The target was large ribosomal subunit protein bL9 from Mycoplasma capricolum subsp. capricolum.

Target sequence: MKVIFLKDVPGQGKKNEIKEVSDGYARNYLLPNQLVKIATNNSVKTLKEHLKADQEEKELAKAQTKQIKKTLEELTLHFKLQTNDDKVFGSISSQDIVNQLKDLHRIELDKKKFIRFKNINKIGINYIKVKLDFGIEAIIKVDVKEV

Starting minibinder sequence: SFRFRPLLESLTPESARRYLREFRREARRVKNPPEARRLRRLFRRFAFLVTLQLGSKKSEEVREILRGLERLDEAFARLERRLENQ

A model of the two together, with the target as the first chain:
Amino acid sequence: MKVIFLKDVPGQGKKNEIKEVSDGYARNYLLPNQLVKIATNNSVKTLKEHLKADQEEKELAKAQTKQIKKTLEELTLHFKLQTNDDKVFGSISSQDIVNQLKDLHRIELDKKKFIRFKNINKIGINYIKVKLDFGIEAIIKVDVKEV
Amino acid sequence: SFRFRPLLESLTPESARRYLREFRREARRVKNPPEARRLRRLFRRFAFLVTLQLGSKKSEEVREILRGLERLDEAFARLERRLENQ
Repeated sequence: MKVIFLKDVPGQGKKNEIKEVSDGYARNYLLPNQLVKIATNNSVKTLKEHLKADQEEKELAKAQTKQIKKTLEELTLHFKLQTNDDKVFGSISSQDIVNQLKDLHRIELDKKKFIRFKNINKIGINYIKVKLDFGIEAIIKVDVKEV
Repeated sequence: SFRFRPLLESLTPESARRYLREFRREARRVKNPPEARRLRRLFRRFAFLVTLQLGSKKSEEVREILRGLERLDEAFARLERRLENQ
């Protein structure tokens, strides 16, 4: 019996694998436990079309994420903090950064994507890291000047 | 045939309008909910890139493109509901 594996079955097959299995094994174990479905010309064709579409979508999404990284890394965000006697007052929060990205650059970024963020309290160039999809990271420049 | 390799390039208002037309055309050809959902995901990433690359420009041309993106996303929502009711 030719089947399509719906889930990984150790020693037997991997998800989306098409292979022959014994009829008894299929009818008494694999099919009742929803581990496989019967491979027909139509179900195999549908699977291949689905896998191709998913792969194309994933490739495009990764390429889009690399473009997001490139564009974010070309930005410099600008903030000001008060100073007195070499002391800096206040700090720049993740929400302040999200707001500037949205208001000035029309970029909506979830603050949960910041990696080990600490509020910025130093004058000059600071760097923040943002987690994107596919394990890709972006580094955004934050320029803090004195008021 | 719908192949979005151009989405990997930097966008101009001209190319963004071209791709928006292509997404509209493809939305009319979608026959089932999985295809509609897949197309909408591609469209949303395209919309994000348009906003990221062009959204800071304060031209009426860009504003019209951004409004077109919003309208098409709403059209995708209606399309998905219609196809799921078949």

All structures and effects on binding described here were predicted by computation, and none was measured in a laboratory.

## Round 1

The edits L42G and G55E ranked far lower than the starting design, which was kept. In the binder's second helix, L42 had rested against target E57 and L60, while the backbone of G55 hydrogen-bonded to target R106. The variant could not be placed reliably. Glycine removes leucine's nonpolar surface and destabilizes helices, although either edit could have been responsible.

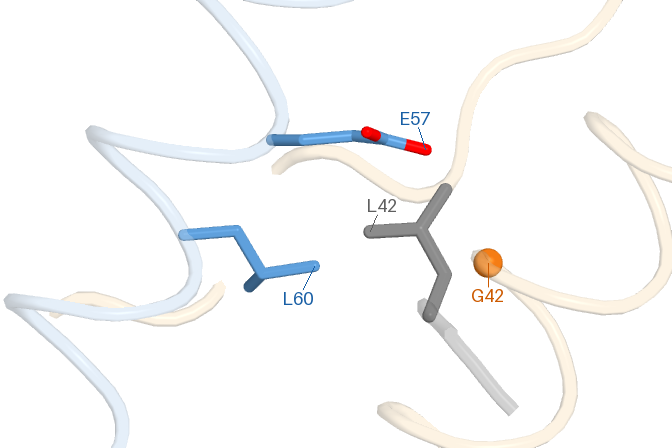
L42G beside target E57 and L60, with the old side chain in gray, the new one in orange and target residues in blue. Dashes in these pictures mark polar contacts in a single prediction; the text goes by what most predictions agree on, which may be fewer bonds.

## Round 2

Combining R45M, F48N, G55R and L69Y ranked lower than the start and left the binding mode uncertain. Binder R45 had formed a salt bridge with target E57 and lain along A61 and Q64, and binder F48 had covered target I68. Methionine cannot form that bridge, and asparagine offers little nonpolar cover. L69, in the third helix, had made no consistent contact.

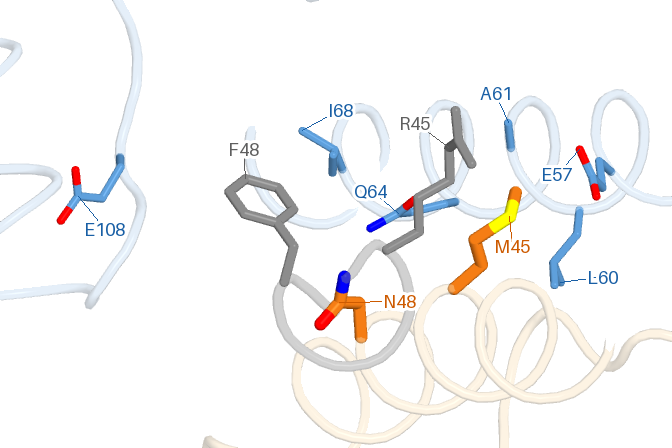
R45M and F48N with target E57, L60, A61, Q64, I68 and E108.

## Round 3

With L8G and F48L, the design ranked far lower, and no dependable complex emerged. L8, in the binder's N-terminal loop, had touched target A63 and made a backbone hydrogen bond to Q67. Glycine may have loosened this loop, while leucine offered target I68 a smaller surface than phenylalanine.

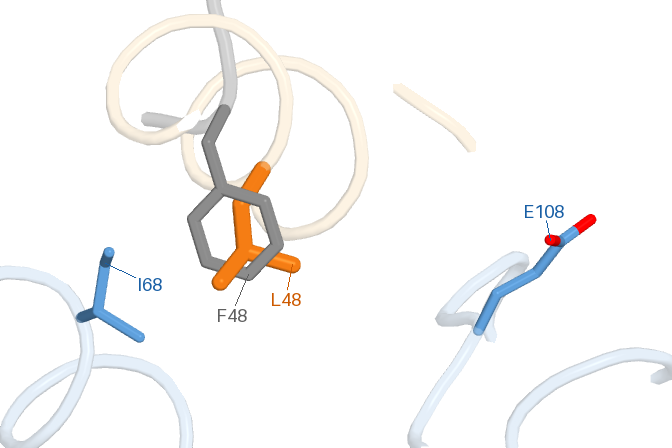
F48L with target I68 and E108.

## Round 4

The pair Q53N and L66V ranked lower than the starting design. Binder Q53, in the second helix, had only grazed target Q67 and T71, and binder L66, in the third, had brushed target R106. Such marginal contacts did not explain why the variant's placement became uncertain, though both replacements are poorer helix formers.

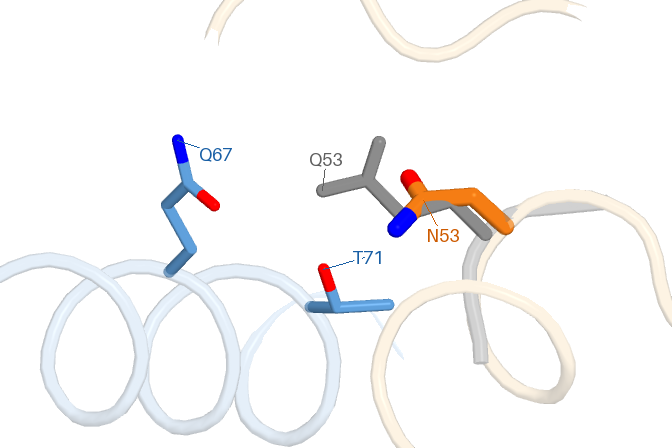
Q53N with target Q67 and T71.

## Round 5

R41N together with R45I ranked far lower, so the start remained the best design so far. Both arginines, a turn apart on the binder's second helix, had formed salt bridges with target E57. Their short, neutral replacements could not pair with that charge, a plausible reason why the complex was no longer well defined.

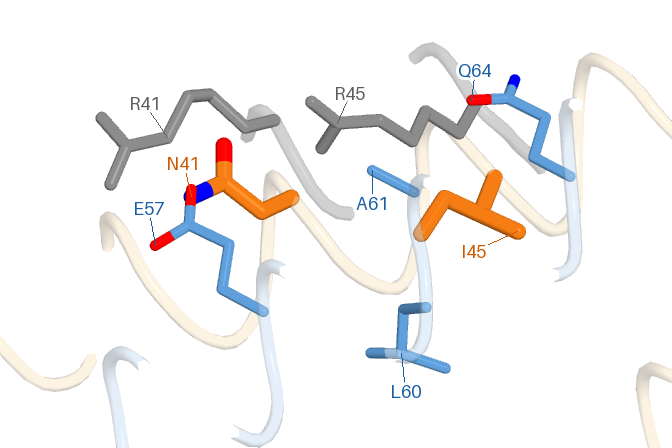
R45I and R41N with target E57, L60, A61 and Q64.

## Round 6

S1P and F4M ranked far higher and were carried forward. Binder S1 had lacked a stable contact, whereas P1 met target A53; M4 kept phenylalanine's contact with target L60. Binder F2, P6 and L7 newly reached target E57, L60 and Q67, respectively, while binder L8 left target A63 and binder R38 left target H50 and A53. The loop apparently lay more fully along the target helix, though neither edit was tested alone.

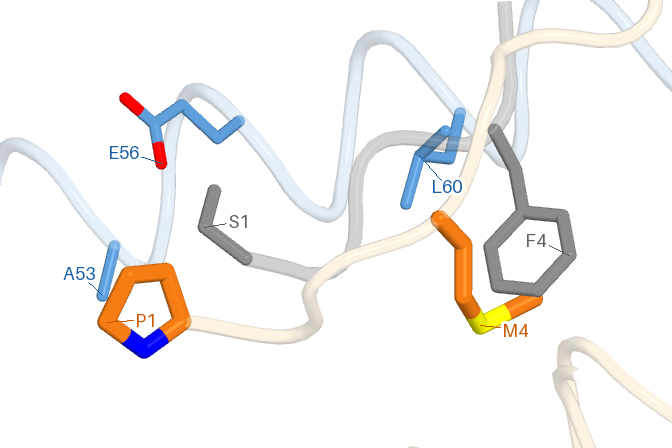
S1P and F4M with target A53, E56 and L60, the old binder superposed on the new pose.

## Round 7

A variant carrying R38N, L42D, L49V and G55W ranked far lower than the round 6 design and had no reliable placement. Binder R38 had paired with target E57, L42 had contacted target L60, A61 and Q64, and L49 had lain against target Q67 and I68. The edits removed a salt bridge and put an acid on a largely nonpolar patch near target E57, both probably unfavorable.

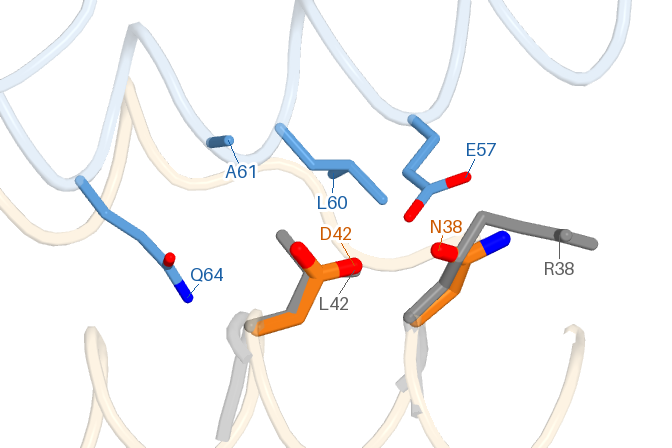
L42D and R38N with target E57, L60, A61 and Q64, the variant superposed on the earlier pose.

## Round 8

L49I with G55R also ranked far lower, with an unresolved binding mode. Isoleucine kept the nonpolar character of the binder residue facing target Q67 and I68, changing only its branching. Arginine added bulk and positive charge where glycine had skirted target R106. Repulsion or crowding was possible, but the edits were not separated.

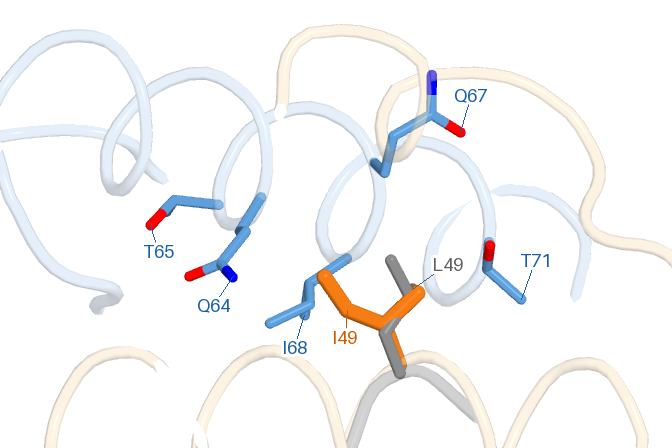
L49I with target Q64, T65, Q67, I68 and T71, the variant superposed on the earlier pose.

## Round 9

The edits L42V and T51Y ranked lower than the best design so far. Binder V42 touched target E57 and L60 but lacked leucine's contact with A61 and backbone hydrogen bond to Q64. Binder Y51, like threonine, lay against target R106. Although binder R38 regained target H50, A53 and D54, the loop lost its new contacts at positions 1, 2 and 7, perhaps outweighing that gain.

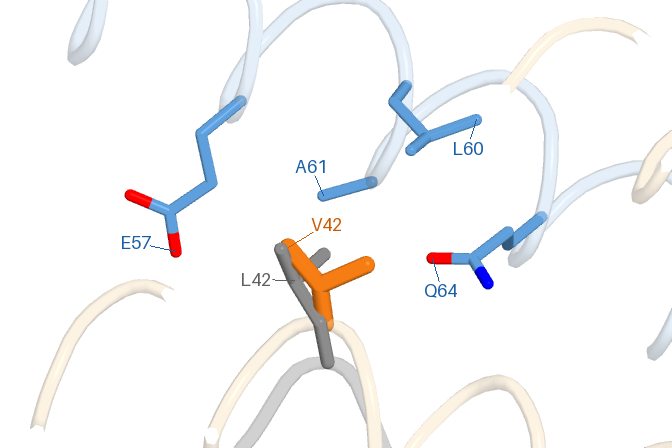
L42V with target E57, L60, A61 and Q64.

## Round 10

Introducing R45Q and F48H gave a design that ranked far lower and could not be positioned with confidence. Binder R45 had by then been touching target Q64 and pairing with D133, while binder F48 covered target I68 and I107. Glutamine gave up the charge, and histidine may have fitted the two isoleucines poorly.

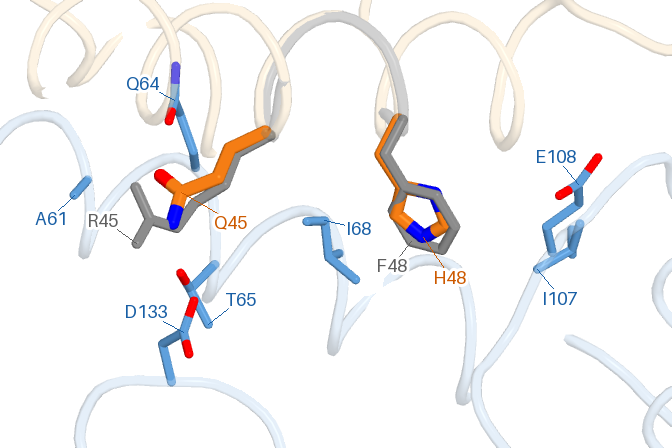
R45Q and F48H with target A61, Q64, T65, I68, I107, E108 and D133, the variant superposed on the earlier pose.

## Round 11

P6D, L7R, F23L and R41W together ranked far lower, leaving no trustworthy complex. Binder P6 and L7 had rested on target L60 and Q67, and charged replacements may have disturbed this loop packing. F23, in the binder's first helix, had scarcely reached target Q64, and R41 had no persistent contact in this design.

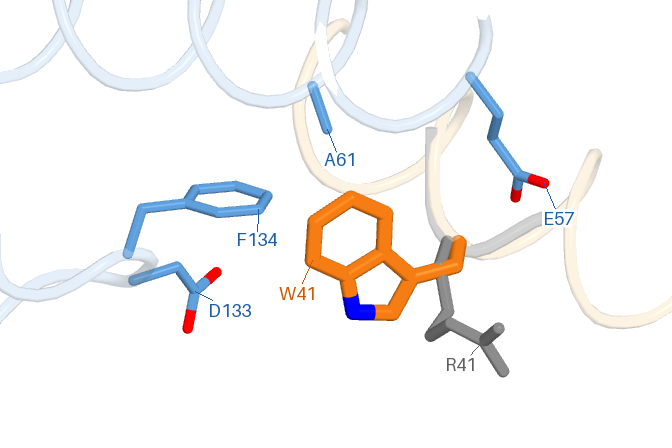
R41W with target E57, A61, D133 and F134, the variant superposed on the earlier pose.

## Round 12

The combination of L42F and F48R ranked far lower, and the round 6 design stayed in place. The variant's orientation was uncertain. Phenylalanine may have been too bulky for the space binder L42 filled beside target L60 and A61, while arginine brought a charge to target I68 and I107.

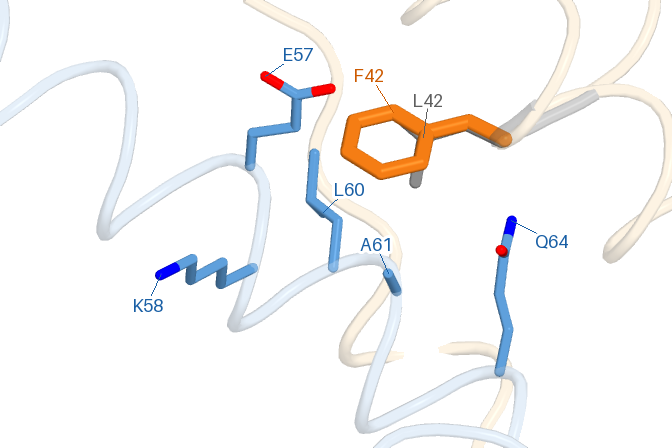
L42F with target E57, K58, L60, A61 and Q64, the variant superposed on the earlier pose.

## Round 13

R5Q and L7I ranked higher and became the best design so far. Binder Q5, like arginine, only brushed target L60, and binder I7 exchanged firm contact with target Q67 for light contacts with A63, Q64 and Q67. Binder P1 moved from target A53 to E56, F2 left target E57, and R38 switched its salt bridge from target E57 to D54. These rearrangements did not clearly explain the improvement.

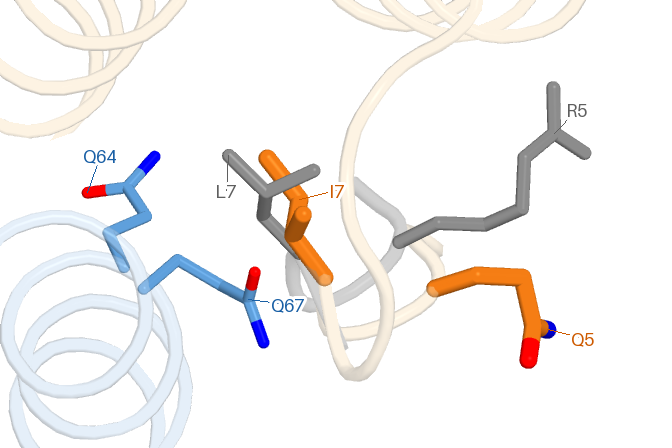
L7I and R5Q with target Q64 and Q67.

## Round 14

With T51Y and G55R, the design ranked far lower than that of round 13. Binder Y51 met target R106 more fully than threonine had, but R55 only grazed target T71, L75, L104 and H105. The binder shifted, gaining contacts through M4 and R38 while P1, P6 and L8 lost theirs with target E56, L60 and Q67. A large residue at position 55 may have displaced it.

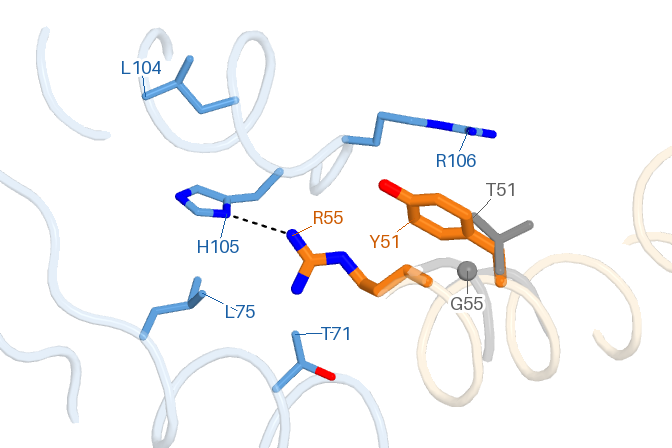
G55R and T51Y with target T71, L75, L104, H105 and R106, the old binder superposed on the new pose.

## Round 15

M4T plus L52I ranked far lower. Binder T4 contacted target L60 more closely than methionine had. However, binder L52 had nestled among target I68, T71, L72 and I107, and I52 retained only T71 and I107, suggesting that leucine's shape filled this hydrophobic site better. Binder P1 and P6 also lost their contacts.

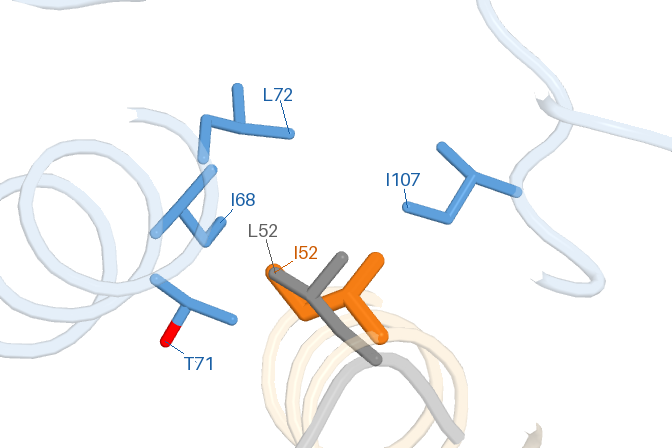
L52I with target I68, T71, L72 and I107.

## Round 16

The edits L8F and R38M ranked far lower and produced no well-defined complex. Binder R38 had hydrogen-bonded to target H50, paired with D54 and touched A53 and E57; methionine could not reproduce the polar interactions. Binder L8 had bonded to target Q67 through its backbone, so the effect of phenylalanine there was less clear.

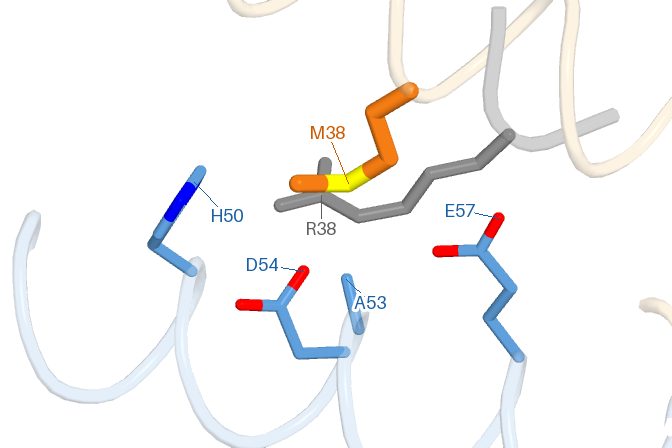
R38M with target H50, A53, D54 and E57.

## Round 17

F46V, F48Q, L49I and T51Y, all in the second helix, ranked higher and were adopted. The binder shifted, and V46 met target L60, whereas phenylalanine had skimmed Q64. Binder Q48 kept target I68, gave up I107 and added hydrogen bonds to Q64 and the R106 backbone. Binder I49 moved from target Q67 and I68 to A63, Q64 and Q67, and Y51 lay against target R106.

Binder R45 gained target L60 and a hydrogen bond to Q64, while P1, P6 and L8 lost contacts. Glutamine's reach and hydrogen bonding may have suited this position, but no edit was isolated. L49I and T51Y had both appeared in lower-ranking variants, so their value may have depended on the accompanying edits.

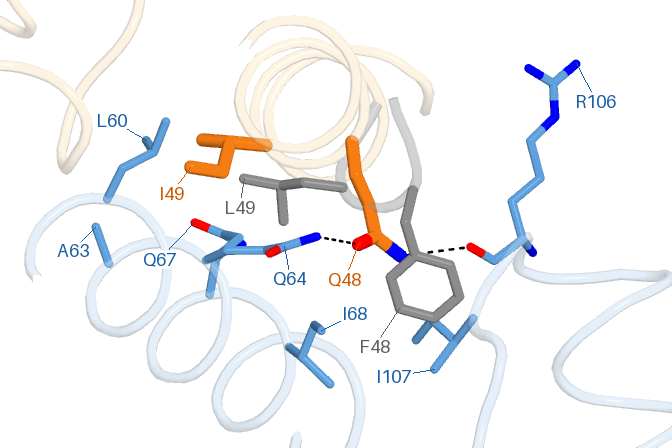
F48Q and L49I with target L60, A63, Q64, Q67, I68, R106 and I107.

## Round 18

R45Y and Q48A ranked far lower than the round 17 design, with no reliable placement. Both original binder residues had hydrogen-bonded to target Q64. Alanine could reach neither it nor the target R106 backbone, and a rigid tyrosine probably could not follow arginine's path along target L60 and A61.

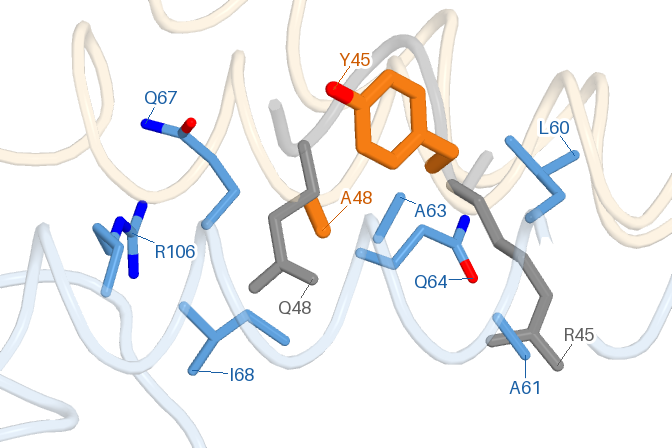
R45Y and Q48A with target L60, A61, A63, Q64, Q67, I68 and R106.

## Round 19

The set R41Y, L42E, Y51T and L52N ranked far lower, and its binding mode was uncertain. It removed binder R41's salt bridge with target E57, placed a glutamate near that same acid and shrank the side chain against target R106. Polar N52 also replaced the leucine contacting target Q67, I68, T71 and I107. Any of these could have contributed.

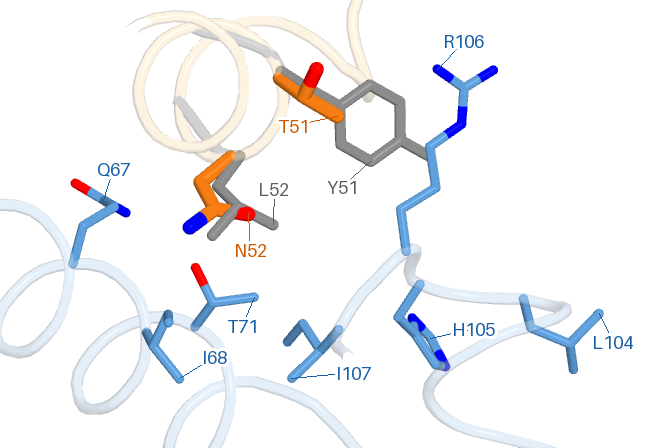
L52N and Y51T with target Q67, I68, T71, L104, H105, R106 and I107, the variant superposed on the earlier pose.

## Final design and target preferences

The round 17 design was the best overall, ranking far higher than the start with a confidently predicted interface. It carried S1P, F4M, R5Q, L7I, F46V, F48Q, L49I and T51Y.

Final sequence: PFRMQPILESLTPESARRYLREFRREARRVKNPPEARRLRRLFRRVAQIVYLQLGSKKSEEVREILRGLERLDEAFARLERRLENQ

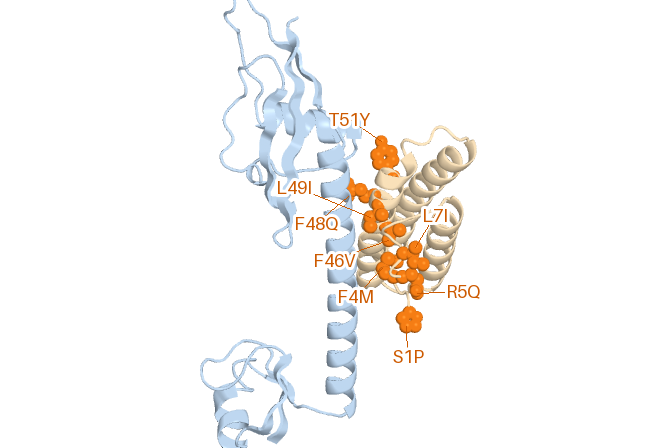
The final complex, with the target in pale blue, the binder in pale orange and side chains that differ from the start as orange spheres.

The predictions favored an interface carried by the binder's second helix, with medium-sized nonpolar side chains at its core: L42 and V46, joined by loop residue M4, around target L60; I49 along target A63, Q64 and Q67; and L52 against target I68, T71 and I107. Long polar side chains complemented these. Binder R41 paired with target E57, R45 and Q48 hydrogen-bonded to target Q64, and Q53 to target Q67. Target R106 accepted binder Y51 alongside it, a backbone hydrogen bond from binder Q48 and a salt bridge with binder E70. Binder R3 paired with target E56, despite lying near the like-charged K52.

The predictions disfavored replacing binder L42, L52, R38, R41 or R45, and enlarging G55. Acids at position 42, and every residue tried in place of F48 or Q48 other than that glutamine itself, likewise appeared only in lower-ranking variants. Because every round combined edits, these preferences were inferences from groups of changes.